Edits to a minibinder against a LuxR-related regulator

The target is a LuxR C-terminal-related transcriptional regulator from Catenulisporales.

Target sequence: MELRSPARVVVVEYFPLIRRAVAQTLARDERLTVVGTAQSASHGVRLAENARAHIVVTDVHLQAQNEGLELCRAIKKLTPQPRTVVYAGDRSAQIIADCVASLADSFVHKSVEPEDLVEAVWATSLDQRSWLLGREAACAASTSTLSAANLTQREQEVVALLMQRLTNEEIRNELHLAPQTVKNHVSNVLRKLGVQSRRELATRVSSLSVPYKPRA

Starting binder sequence: MKEIIEIFIKFLESLEKNPGSSTFRFKDDNYIIVYEGMSPKAIKKFVISLLIQLLILRLKKEKK

A model of the two together, with the target as the first chain:
Amino acid sequence: MELRSPARVVVVEYFPLIRRAVAQTLARDERLTVVGTAQSASHGVRLAENARAHIVVTDVHLQAQNEGLELCRAIKKLTPQPRTVVYAGDRSAQIIADCVASLADSFVHKSVEPEDLVEAVWATSLDQRSWLLGREAACAASTSTLSAANLTQREQEVVALLMQRLTNEEIRNELHLAPQTVKNHVSNVLRKLGVQSRRELATRVSSLSVPYKPRA
Amino acid sequence: MKEIIEIFIKFLESLEKNPGSSTFRFKDDNYIIVYEGMSPKAIKKFVISLLIQLLILRLKKEKK
Repeated sequence: MELRSPARVVVVEYFPLIRRAVAQTLARDERLTVVGTAQSASHGVRLAENARAHIVVTDVHLQAQNEGLELCRAIKKLTPQPRTVVYAGDRSAQIIADCVASLADSFVHKSVEPEDLVEAVWATSLDQRSWLLGREAACAASTSTLSAANLTQREQEVVALLMQRLTNEEIRNELHLAPQTVKNHVSNVLRKLGVQSRRELATRVSSLSVPYKPRA
Repeated sequence: MKEIIEIFIKFLESLEKNPGSSTFRFKDDNYIIVYEGMSPKAIKKFVISLLIQLLILRLKKEKK
């Protein structure tokens, strides 16, 4: 997707000062043109449609919780379909996961430099998805077992390795655990996730991956 | 176009190969992921938590 004219950008942001600053920042780059701003999801969708926007930049929440994520879903129904860049101050694992589930194309944490936002928006207009998660050690997404099917910290590590398709022997070596301990963790993880086997887990993970399956 | 979950899995693998960096830039296909200013251990923990959240969201959706 090669653009000869500037990419048309709509900025959706509830807070007026941030909305103006973002619009001004983006407008300074000749590859971009801000064709409008909005403070709500409904106005943002109408504006993006009427202006035939290439990019919509939105916060996660706007006035209501997750309103910007609802905007992302609505934008995907437009023709031609704009790409979405979520520009937000919350980068918790749950928020990032919610952005993915809402089909956001890119994410930019508000702690990045303005130039990084500009480059991410331009790259997104070229279908290069940018996930710029920020500069500081924000609290890593909570390792709360409440939101992760009551997985212990060790079980969370085992799930991640299973998703990377490591064998029990490889997991044992990686985590420095006894072989029986690994088997117990894998069994507990599968039970807590509600899957029947590691093969079923792999299948569900693979259904998210379009072009490649690892060899057995 | 690859699913974002697979991209984060590859990002995690990349972190394990380059544990000493204070800046983590990963590029694959049409994706770029950047962290700066976090220890490799903290980034790894965050990526693991993210992958678990995505898996749970997917599994709950499909079982309903």

All structures and outcomes below are computed predictions, and none has been tested experimentally.

1. The first candidate makes K63→T at the end of the binder's second helix, where the lysine hydrogen-bonds to the backbone of target G194. The edit is predicted to be neutral, and the starting design remains the parent. Threonine loses the bond and only grazes target R204, suggesting that the bond is dispensable.

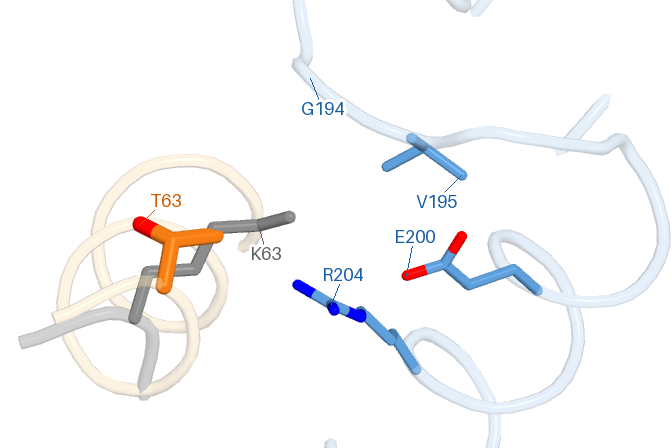
K63→T near target G194 and R204, with the old side chain gray, the new one orange and target residues blue. Dashes in these pictures mark polar contacts in a single prediction; a bond that most other predictions lack is treated as absent in the text.

2. F46→Y alters a ring in the second helix that rests against target A93, I96 and L133. The edit is predicted to be strongly beneficial, and this candidate becomes the parent. Tyrosine lies along target R91, S92 and A93 and hydrogen-bonds to the R91 backbone. Its hydroxyl probably anchors the ring to the loop bordering this hydrophobic patch.

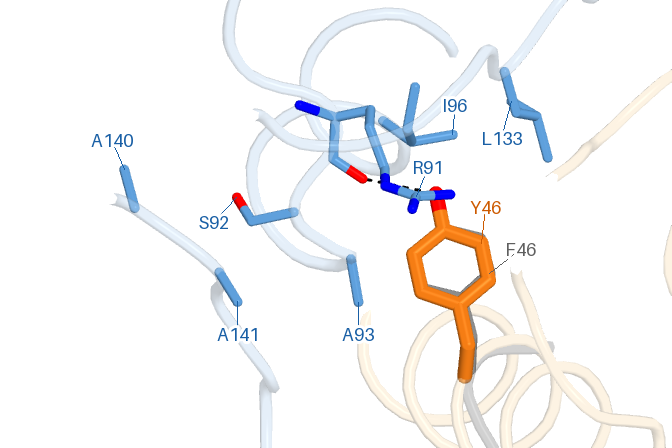
F46→Y with target R91, S92, A93, I96 and L133.

3. K45→T, Q53→R, L57→I and R58→Q all fall in the second helix. K45 brushes target Q153, Q53 and L57 contact target Q94 and A97 respectively, and R58 bonds to the backbone of target R204 and V205. The combination is predicted to be neutral and is set aside. R53 gains a hydrogen bond to target Q94 and I57 shifts to target A101, while T45 has no stable partner and Q58 loses the backbone bonds. Gains and losses may cancel.

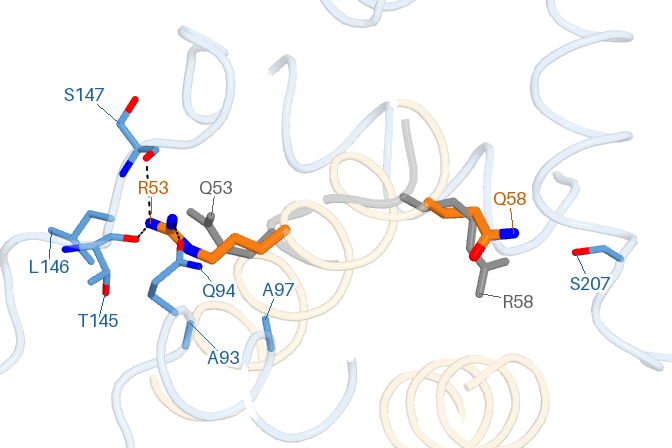
Q53→R and R58→Q with target A93, Q94 and S207.

4. This candidate combines I4→M, S49→K and I52→A. In the first helix, I4 meets target V100 and W131; in the second, S49 grazes target A93 and I52 sits against target L151, Q156 and V159. The prediction is strongly deleterious. M4 keeps the same partners and K49 makes only glancing contacts, while A52 retains just target V159. Lost hydrophobic filling at position 52 is a plausible cause, though it is not isolated.

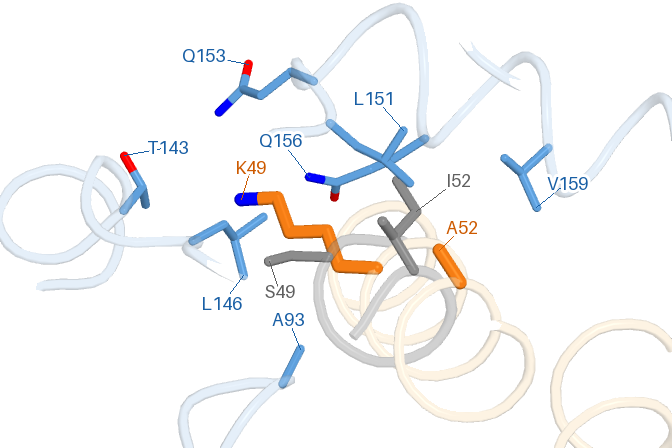
I52→A and S49→K with target A93, L151, Q156 and V159.

5. S49→K now appears alone, replacing the serine that lightly touches target A93. It is predicted to be deleterious, though less so than the preceding trio, whose other edits therefore appear to add harm. Lysine only skims target A93 and Q156, and binder Y46 loses its packing against target R91 and S92. In this parent, the longer side chain may unsettle the nearby tyrosine.

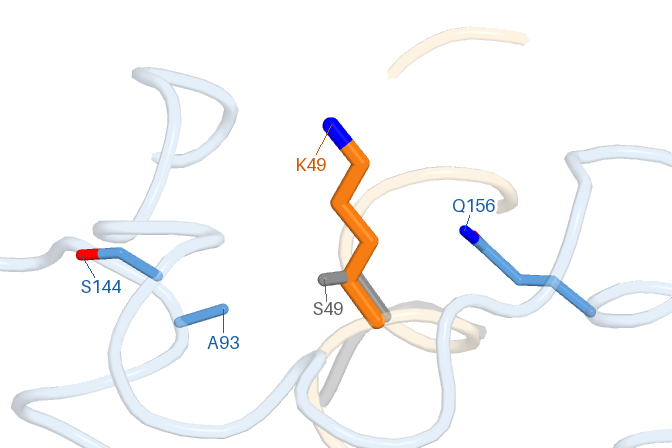
S49→K with target A93, S144 and Q156.

6. Y35→V changes a residue of the binder's second strand that contacts target L133. With it come L54→M, facing target A97 and V100, and L59→I, facing target L193, V195 and R204. Together they are predicted to be beneficial, and all three enter the parent. V35 and M54 keep their partners, I59 keeps only target V195, and binder Y46 gains target L133 while losing S92 and A93. A better hydrophobic fit is possible, but the contacts do not single out a cause.

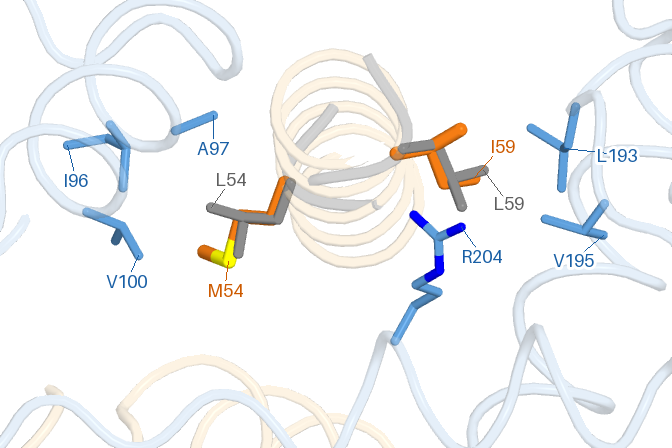
L59→I and L54→M with target A97, V100, L193, V195 and R204.

7. The edits are I9→L, V34→A, L55→M and R58→K. I9 contacts target M163 and Q164, V34 pairs with the target's strand and covers its L132, L55 meets target M163 and L201, and R58 bonds to the backbone of target R204 and V205. This set is predicted to be deleterious. M55 adds target V205, but L9 slips off target M163, A34 keeps only its backbone pairing, and K58 loses the hydrogen bonds. Any of these losses could contribute.

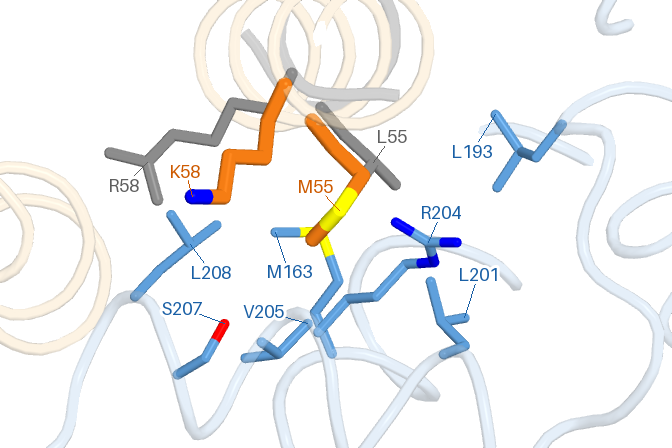
L55→M and R58→K with target M163, L201, R204 and V205.

8. M1→F, at a residue resting on target R129, accompanies I32→L, I33→K and E36→N in the second strand. I32 pairs by its backbone with target R129 and W131, I33 brushes target W131 and L133, and E36 pairs with target G134 and E136. The result is predicted to be strongly deleterious, and the binder can no longer be placed reliably. Replacing two β-branched isoleucines may destabilize the pairing strand, but there are no dependable contacts to support this.

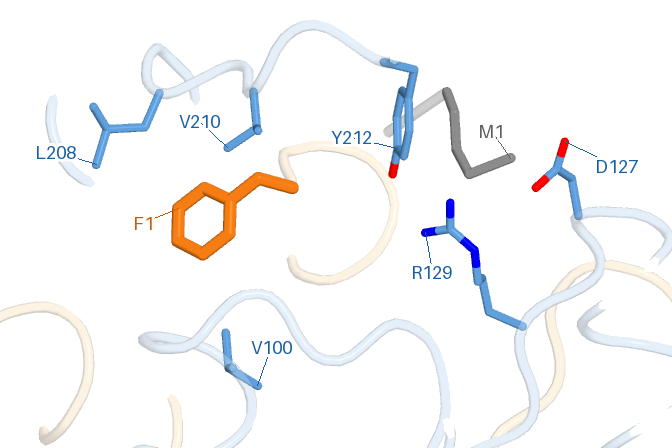
M1→F near target V100, D127 and R129, with the candidate superposed on the parent's pose.

9. L55→T replaces the second-helix leucine lying against target M163 and L201. The edit is predicted to be deleterious. Threonine keeps target M163 but trades L201 for V205, and binder I5 and I9 lose target M163. A short, polar, β-branched residue probably suits neither this hydrophobic site nor the helix.

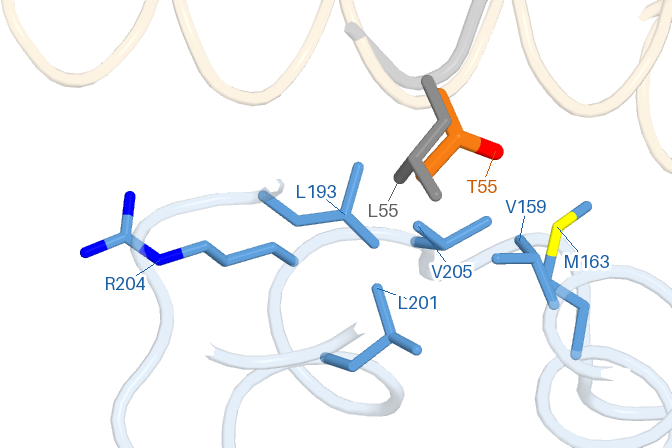
L55→T with target M163, L201 and V205.

10. This candidate carries Y31→N, M38→E, S49→K and Q53→D. Y31, in the second strand, contacts target R129, and the loop residue M38 contacts target E136; S49 skims target A93 and L146, and Q53 rests on target A93. The combination is predicted to be beneficial, and all four edits pass into the parent. N31 hydrogen-bonds to target R129, while D53 bonds to the backbone of target Q94 and adds contact with L146. E38 and K49 touch the target only lightly. The new bonds may explain the gain, particularly as S49→K was unfavorable alone in an earlier parent.

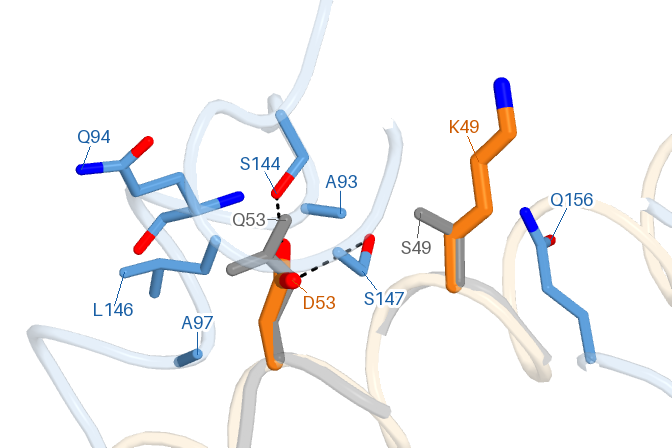
Q53→D and S49→K with target A93, Q94, L146 and Q156.

11. I4→M, E13→Q and S21→E affect, respectively, a residue against target V100, R129 and W131, one against target Q164, and a loop residue with no stable partner. Their joint effect is predicted to be neutral, so the parent stands. M4 preserves its contacts, Q13 only grazes target Q164, and E21 remains unengaged. Position 4 seems to accept either hydrophobic side chain.

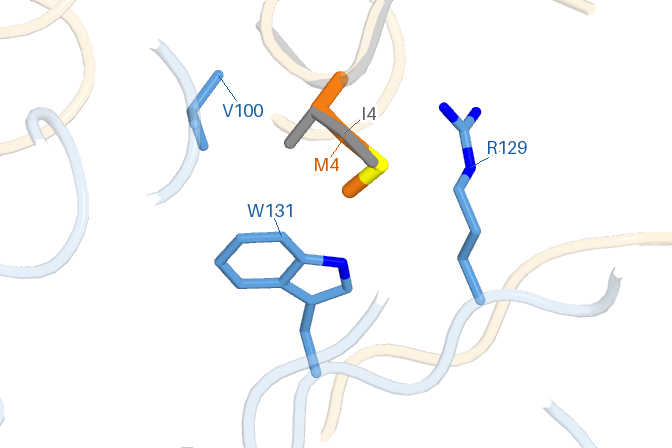
I4→M with target V100, R129 and W131.

12. E3→S and D29→N change loop residues that contact target S207 and brush target Q128, respectively, while N31→Q lengthens the residue bonded to target R129. The candidate is predicted to be deleterious. S3 bonds to the backbone of target V205, N29 disengages, and Q31 moves its hydrogen bond to target W131. Binder K2 and I4 also lose target R129, so looser contact around that arginine may outweigh the new bonds.

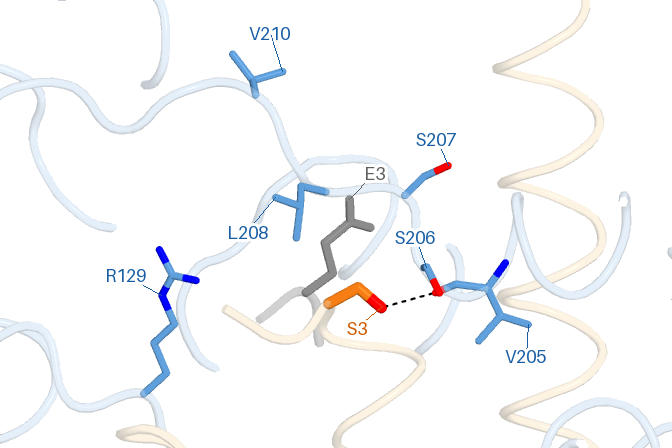
E3→S with target R129, V205 and S207.

13. The edits are E13→D, I32→E, I48→M and D53→E. E13 touches target Q164, I32 pairs with the target's strand, I48 meets target Q156 and A160, and D53 bonds to the backbone of target Q94. The predicted effect is deleterious. E32 preserves the pairing, but D13 disengages, M48 loses target Q156, and E53 loses the hydrogen bond. Side-chain length may matter at position 53, although the blame cannot be apportioned.

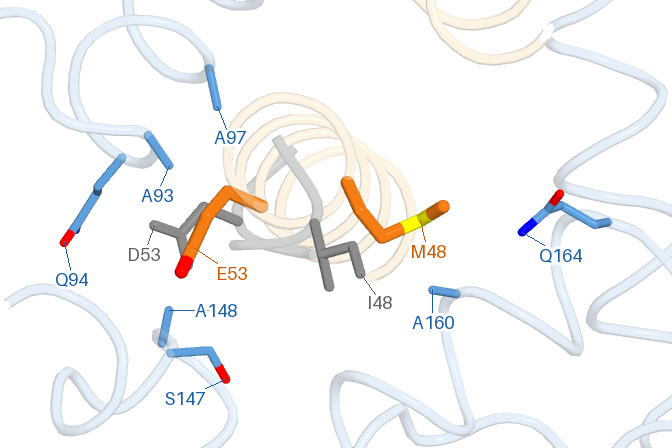
D53→E and I48→M with target A93, Q94 and A160.

14. R58→Y replaces the second-helix arginine that lies against target R204 and bonds to its backbone. This edit is predicted to be strongly deleterious. Tyrosine keeps both interactions, so the local contacts do not explain the result. Elsewhere, binder K2 and I4 lose target R129 and binder I5 loses target M163, suggesting that the rigid ring disturbs the seating of the binder's N-terminal end.

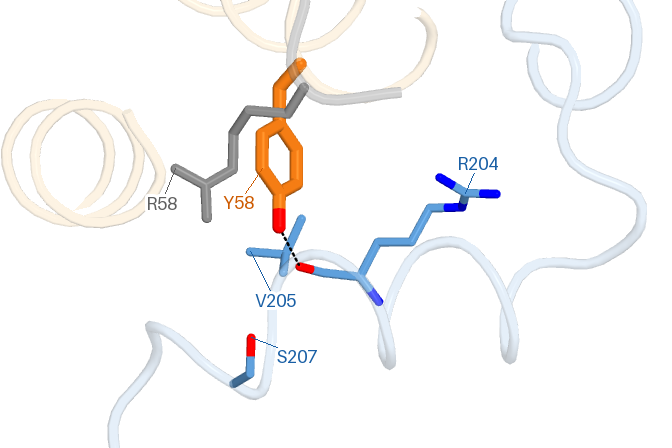
R58→Y with target R204, V205 and S207.

15. F8→Y, K45→P, K49→M and L51→M are made together. F8, in the first helix, covers target W131 and L133, K45 skims target Q153, K49 skims target A93 and Q156, and L51 contacts target M163. The set is predicted to be deleterious. Y8 and M51 keep their partners, M49 settles against target A93 and S144, and P45 has no stable contact. The contacts offer little explanation; proline may strain the helix, or the tyrosine hydroxyl may suit its hydrophobic surroundings poorly.

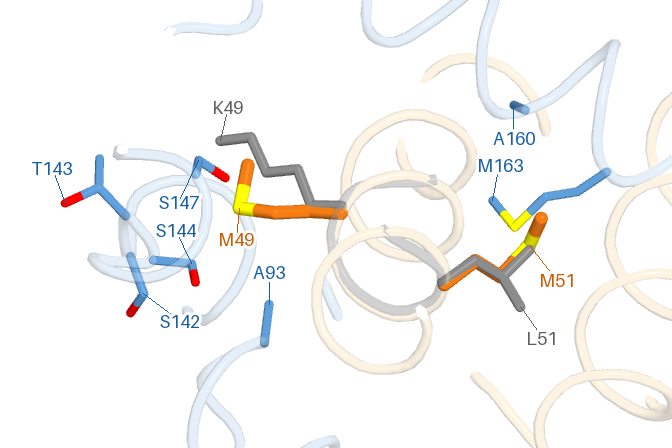
K49→M and L51→M with target A93, S144 and M163.

16. E13→Q alone removes the charge from the first-helix residue touching target Q164. The edit is predicted to be neutral and is not kept. Glutamine maintains the contact, so the charge appears unimportant.

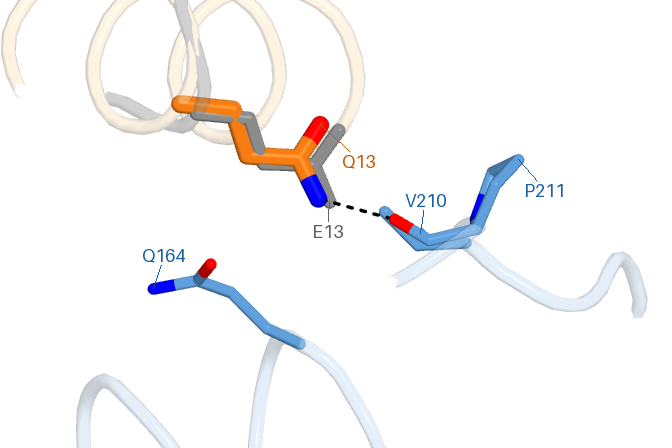
E13→Q with target Q164.

17. This candidate combines V34→Y, E36→Q, G37→D and L51→W. V34 and E36 pair with the target's backbone at W131, L133 and G134, G37 grazes target R135, and L51 contacts target M163. The outcome is predicted to be strongly deleterious, with no reliable placement of the binder. The large aromatic side chains may crowd the interface, or losing glycine may strain the loop, but neither explanation is isolated.

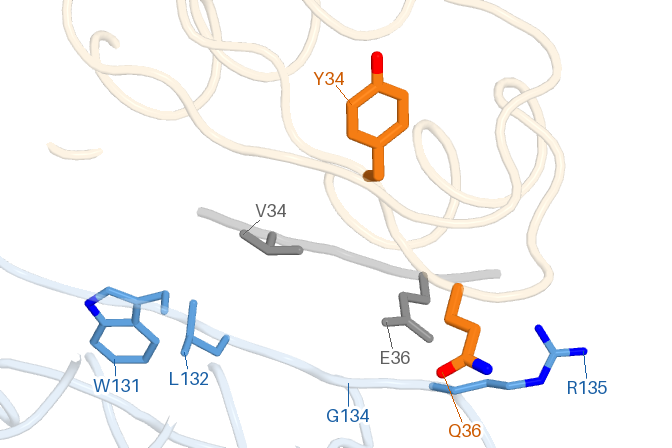
E36→Q and V34→Y with target W131, L132, G134 and R135, with the candidate superposed on the parent's pose.

The best design overall is candidate 10, which carries Y31→N, Y35→V, M38→E, F46→Y, S49→K, Q53→D, L54→M and L59→I. It is predicted to be a large improvement on the start, and its interface is modelled with confidence.

Final binder sequence: MKEIIEIFIKFLESLEKNPGSSTFRFKDDNNIIVVEGESPKAIKKYVIKLLIDMLILRIKKEKK

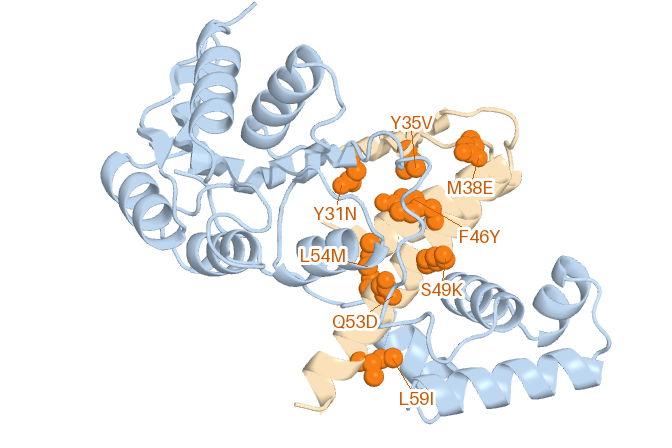
The final complex, with the target pale blue, the binder pale orange and side chains that differ from the start as orange spheres.

For this target, the predictions favor a binder whose I32, V34 and E36 pair by their backbones with target R129 to G134, supported by hydrophobic side chains on both helices. Binder I4, F8 and M54 cover the patch formed by target V100, W131 and L133, while binder I48, L51, I52 and L55 cover target Q156 to M163 and L201. The clearest single preference is tyrosine at binder position 46, bonded to the backbone of target R91. Short polar residues, N31 facing target R129 and D53 facing target Q94, are favored as part of a group. Binder positions 13 and 63 can give up their charges.

The predictions argue against threonine at binder position 55 and tyrosine at 58, and against lysine at 49 as a lone edit. Less certainly, because these edits came in groups, they disfavor shrinking binder I52 or V34, placing large aromatics at 34 and 51, and extensively changing the pairing strand.